The starting design, a 71-residue helical minibinder, sat with its second and third helices against the strands and neighbouring loops of an MmcB-related DNA repair protein from an Alphaproteobacteria bacterium. All structures and binding effects here came from computation, not experiment.

Target: MLASSAIPDARALARGAGRLLADHGFACLGEFRLGNGRRADLAGIDERGRVVIVEIKCSLADYRADRKWPDYLGYCDLFYFAVGAGFPRRELEAAAARPDLSGLIVADGFGGAILRAAAERPLAPARRRALLVRFARTAASRLDLRADPRL

Starting binder: MSEKEKKILEQFEKLMEYLKKNGIKPKNETEFAKAFFDFLEEQGLKIPTGETNQLYRQLYKLYKEYLKKKQ

The two are predicted to dock like this:
Amino acid sequence: MLASSAIPDARALARGAGRLLADHGFACLGEFRLGNGRRADLAGIDERGRVVIVEIKCSLADYRADRKWPDYLGYCDLFYFAVGAGFPRRELEAAAARPDLSGLIVADGFGGAILRAAAERPLAPARRRALLVRFARTAASRLDLRADPRL
Amino acid sequence: MSEKEKKILEQFEKLMEYLKKNGIKPKNETEFAKAFFDFLEEQGLKIPTGETNQLYRQLYKLYKEYLKKKQ
């Protein structure tokens, strides 16, 4: 009975993961567009200029259907999968999930916990600059549209 | 002691028993978080959505206090 109703809402997971990352000093944006055309579920920056990307997986089927998540690895210093408590986490310990690189967050709508720390892989300086500029411009644009809706 | 506090302490005792049985001694929050969620999975207990993170934080606070007394 509870198994079908236990599939978490992606927005709830993003909210909880974002709160967790904020506790760790990251300012976050949802649905952040990268220079490679991909859109990250959640991206954050900290005061050191580190970039974190979180890929949210609501179900095992969602995870297994996604063959493009490795595209994010070159666009962040820290990469995390975020899942709910009911997700079969051992699937994210298998080699295909690159647990040597990827971290793991278990989240709900109120927060989260880091169960595996991401391996920090520093971005090249030029890419870091481009990502931080894109992040800042995205944040500024969203704030401006909130204050002055053009439609 | 409130009924809520009794339930939290009961869960903490079960967690500590699980850790002892499996030889797990978390040294930091990340290790504790992994152990906590492994414990929940092995127990077969389902905790309502939104309460797992709250329980985790309460038990982690108790675990930190336990470690201070052990020193």

On binder helix 2, T30, A33, K34 and F37 gathered around target L115, while D38 and E41 formed salt bridges with target R89. On helix 3, N53 met target D108 and G111, and Y56 rested on target A113. Each round made one substitution in the template, the best binder so far.

## Round 1: position 34

K to R at position 34 replaced a lysine lying against target L115. Predicted binding stayed about level, and the template was kept. The arginine left L115 for a salt bridge with target E93 but approached the positive target R89, and binder E41 lost its bridge to target R90. Gains and losses may have cancelled.

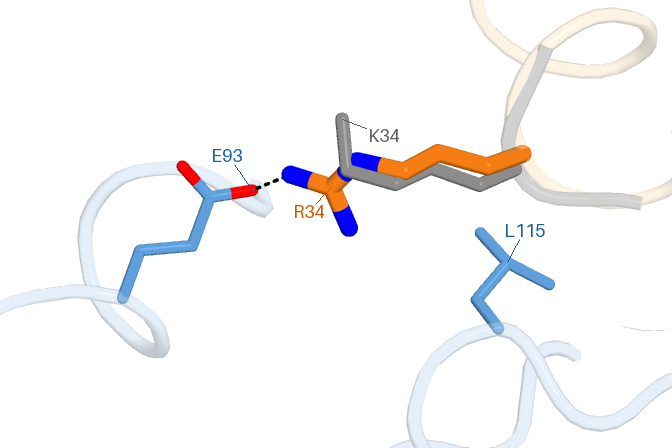
K to R at position 34, with the old side chain gray, the new one orange, and target E93 and L115 blue. Only one of the repeated predictions is pictured each time, with dashes for its possible hydrogen bonds; a bond that most other predictions lack is treated as absent in the text.

## Round 2: position 37

K34's helix neighbour F37 touched target A85, V106 and L115 and had a backbone hydrogen bond with target R89. With F to V at position 37, the variant was predicted to lose much of its affinity. It could not be placed reliably, perhaps because valine was too short to span that hydrophobic patch.

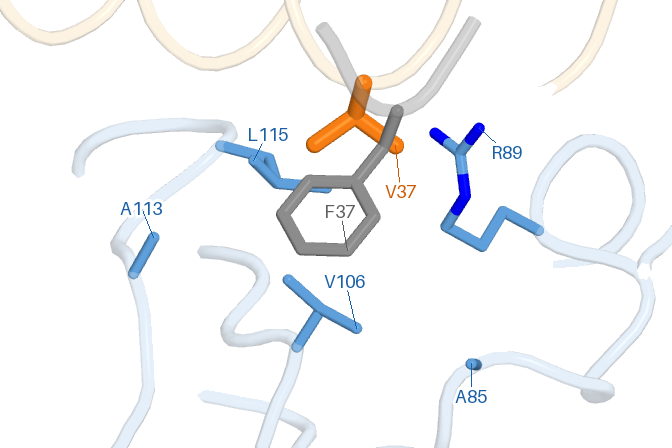
F to V at position 37, with target A85, R89, V106 and L115.

## Round 3: position 33

A to L at position 33 enlarged a side chain resting on target L115. This made modelled binding far weaker. No dependable pose emerged, suggesting that leucine did not fit where a methyl group had.

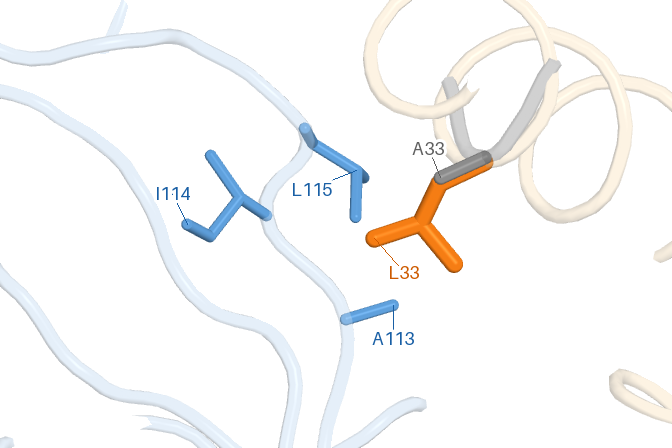
A to L at position 33, overlaid on the template's pose, with target A113, I114 and L115.

## Round 4: position 53

N to T at position 53 changed a residue that touched target G111 and had a backbone hydrogen bond with target D108. The substitution was expected to strengthen the complex, and the variant became the template.

Threonine kept both contacts, added another hydrogen bond to D108 and nestled against target A107 and G112. Binder T52 also gained a backbone hydrogen bond to D108. A compact side chain offering both a hydroxyl and a methyl probably suited this glycine-rich turn.

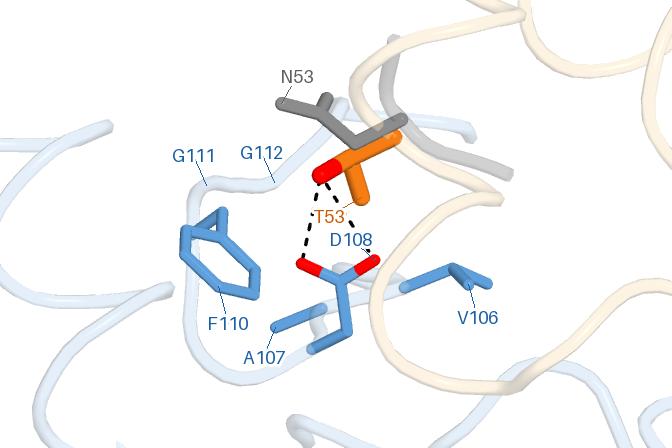
N to T at position 53, with target A107, D108, G111 and G112.

## Round 5: position 33

A to I at position 33 put a branched side chain where alanine met target L115. Following this substitution, predicted binding was greatly reduced. The binder's placement became uncertain, plausibly from crowding, as with leucine.

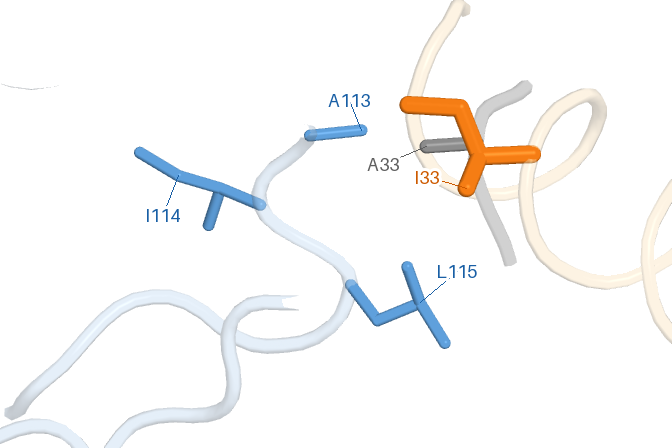
A to I at position 33, with target A113, I114 and L115.

## Round 6: position 49

T to G at position 49 removed a loop side chain that only grazed target D108. Computed binding was essentially unaffected, so threonine stayed. Glycine made no lasting contact, and the original one had apparently contributed little.

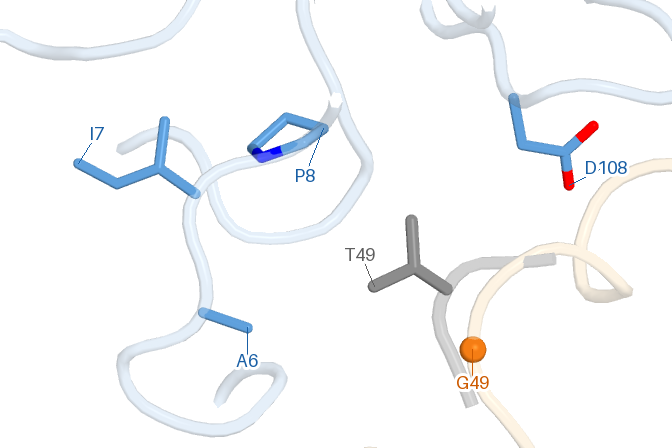
T to G at position 49, with target A6, I7, P8 and D108.

## Round 7: position 41

E to D at position 41 shortened an acid paired with target R89 and R90. Predicted binding held roughly steady, and the template stood. Aspartate bridged only to R89, suggesting that the second salt bridge was dispensable.

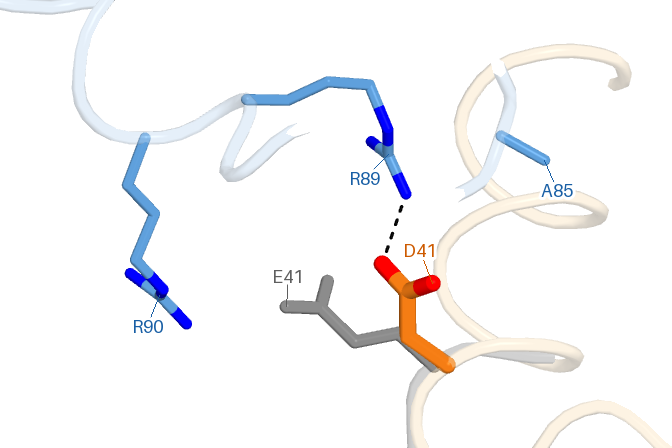
E to D at position 41, with target A85, R89 and R90.

## Round 8: position 52

T to E at position 52 replaced a residue that touched target A85 and had a backbone hydrogen bond with target D108. The variant was predicted to gain affinity and became the template, carrying T53 with it.

Glutamate preserved both contacts, and binder P48 newly settled against target G86. That packing may have helped, but the new acid also lay near the negative D108, so the contacts did not fully explain the gain.

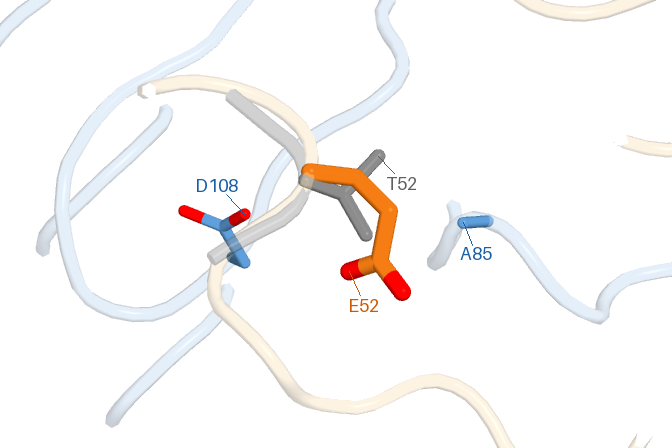
T to E at position 52, with target A85 and D108.

## Round 9: position 54

Q to K at position 54 altered a residue leaning on target F110. It made little difference to modelled binding and was not adopted. Lysine kept the contact, probably because either side chain could lay its methylene groups against the ring.

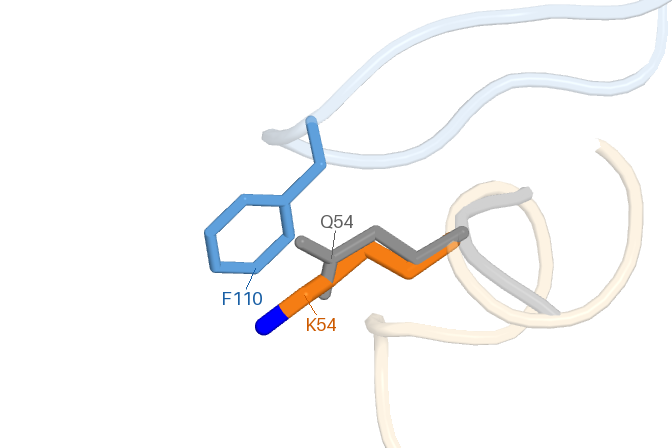
Q to K at position 54, with target F110.

## Round 10: position 33

A to F at position 33 introduced a ring where alanine touched target L115. This was expected to weaken the complex severely. The binder shifted, and phenylalanine met target A113 instead. Binder F37 and E52 lost target A85, and binder P48 lost target G86. New contacts from binder T30 and I47 did not compensate. Extra bulk had seemingly pushed the helix out of place.

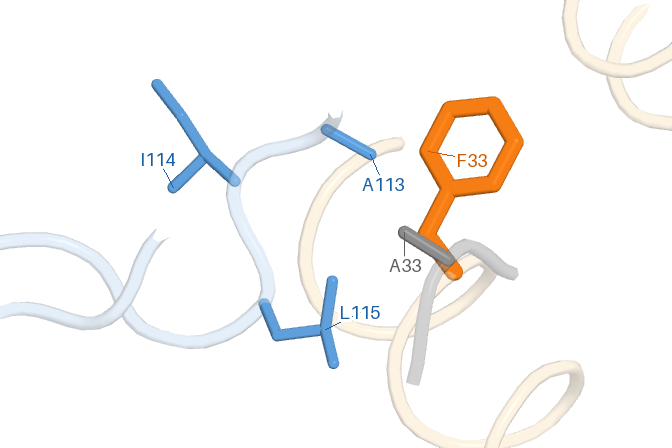
A to F at position 33, with target A113, I114 and L115.

## Round 11: position 4

K to R at position 4 changed a helix 1 residue with no persistent target contact. Afterwards, predicted binding was practically unaltered, and lysine remained. Arginine likewise stayed clear of the target, and a new contact between binder T30 and target I114 brought no evident benefit.

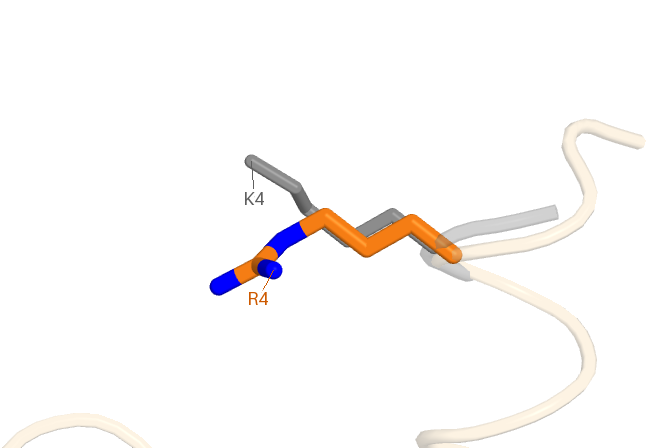
K to R at position 4, with no target residue near enough to draw.

## Round 12: position 69

K to E at position 69 reversed a helix 3 charge outside the interface. As for computed binding, it was largely unaffected, and the template was retained. Glutamate found no partner on the target either, presumably lying too far away to matter.

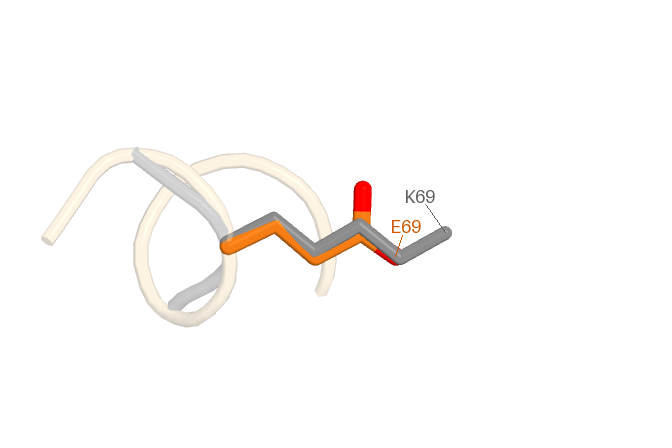
K to E at position 69, with no target residue near enough to draw.

## Round 13: position 51

E to Y at position 51 replaced a loop residue lying against target F110. Predicted binding stayed about the same, so glutamate was kept. Tyrosine also touched F110, but pairing two aromatic rings apparently offered no advantage.

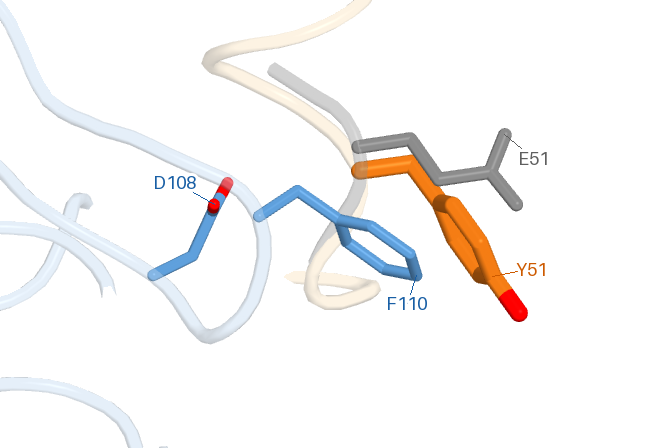
E to Y at position 51, with target D108 and F110.

## Round 14: position 52

E to K at position 52 reversed the charge of a residue contacting target A85 and D108. The variant was predicted to lose affinity and was set aside. Lysine still touched A85, but the backbone hydrogen bond to D108 disappeared, as did binder P48's contact with target G86. Local geometry seemed to matter more than opposing D108's charge.

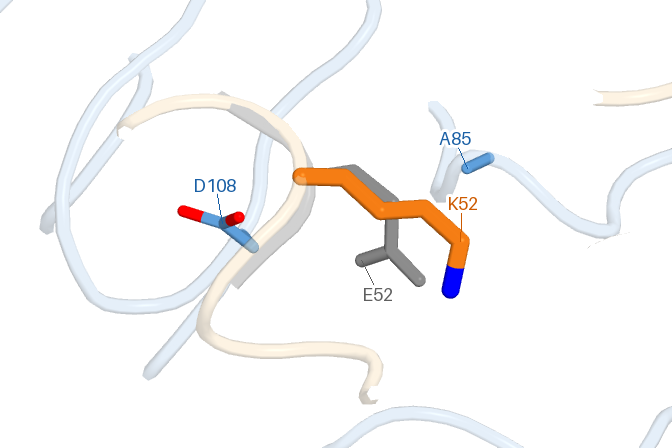
E to K at position 52, with target A85 and D108.

## Round 15: position 38

D to Y at position 38 exchanged an acid bridged to target R89 for an aromatic residue. This made modelled binding weaker. Tyrosine hydrogen-bonded to target E93 instead, and binder P48 lost target G86. The neutral bond was probably a poor trade for the salt bridge.

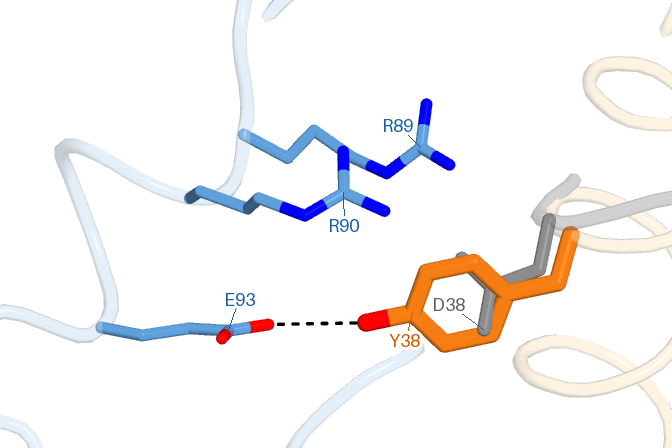
D to Y at position 38, with target R89, R90 and E93.

## Round 16: position 33

A to E at position 33 placed an acid where alanine met target L115. The complex was expected to be much weaker, and no trustworthy pose was found. Size was the likely problem shared by all four replacements here, perhaps compounded by burying a charge.

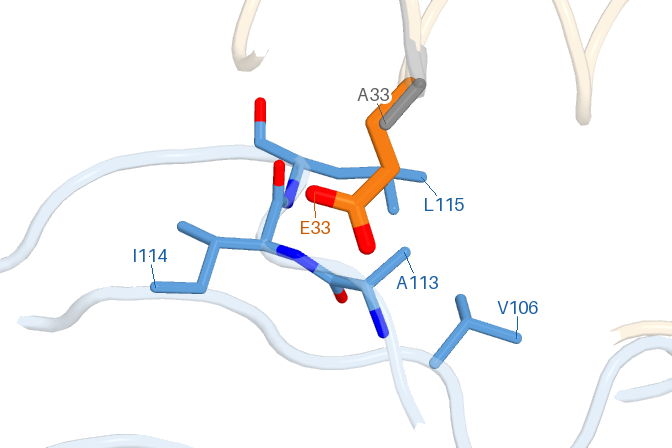
A to E at position 33, overlaid on the template's pose, with target V106, A113, I114 and L115.

## Round 17: position 37

F to V at position 37, now alongside E52 and T53, again replaced the ring touching target A85, V106 and L115. Following the substitution, predicted binding was sharply reduced. Valine reached only L115, and the binder moved, with its A33, P48 and E52 losing packing contacts. Gains at binder T30 and K34 did not make up for this, suggesting that the ring held the wider interface in register.

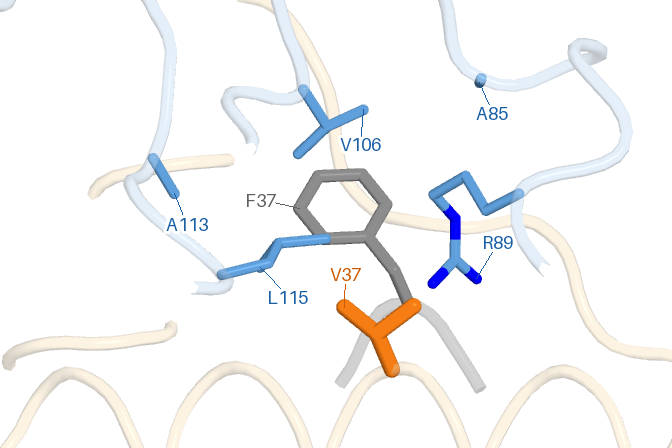
F to V at position 37, with target A85, R89, V106 and L115.

## What the predictions favored

The best design combined N to T at position 53 with T to E at position 52. It had a confidently modelled interface and was predicted to bind far better than the start.

Final binder: MSEKEKKILEQFEKLMEYLKKNGIKPKNETEFAKAFFDFLEEQGLKIPTGEETQLYRQLYKLYKEYLKKKQ

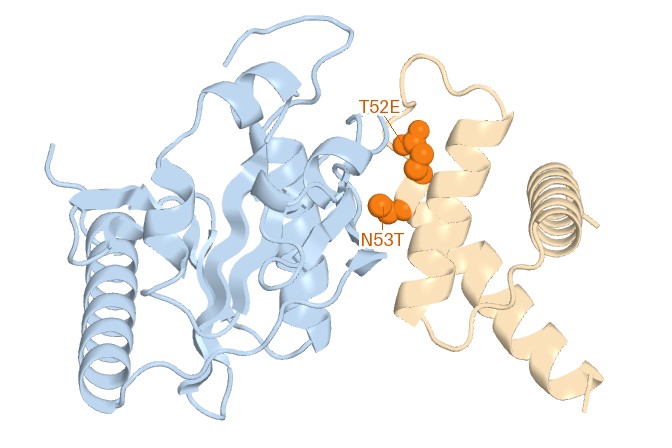
The final complex, with the target pale blue, the binder pale orange, and the substituted side chains E52 and T53 as orange spheres.

Against the hydrophobic patch around target L115, the predictions favored a tiny alanine at binder position 33 and a large aromatic phenylalanine at 37. Near target R89, they favored an acid at 38 and accepted either acid at 41. At the turn from target D108 to G112, they preferred a compact, hydrogen-bonding threonine at 53 and, despite the like charge nearby, glutamate at 52.

The substitutions tried at binder positions 4, 34, 49, 51, 54 and 69 made little predicted difference. The ones to avoid were lysine at 52, tyrosine at 38 and, above all, added bulk at 33 or trading the ring at 37 for a small valine.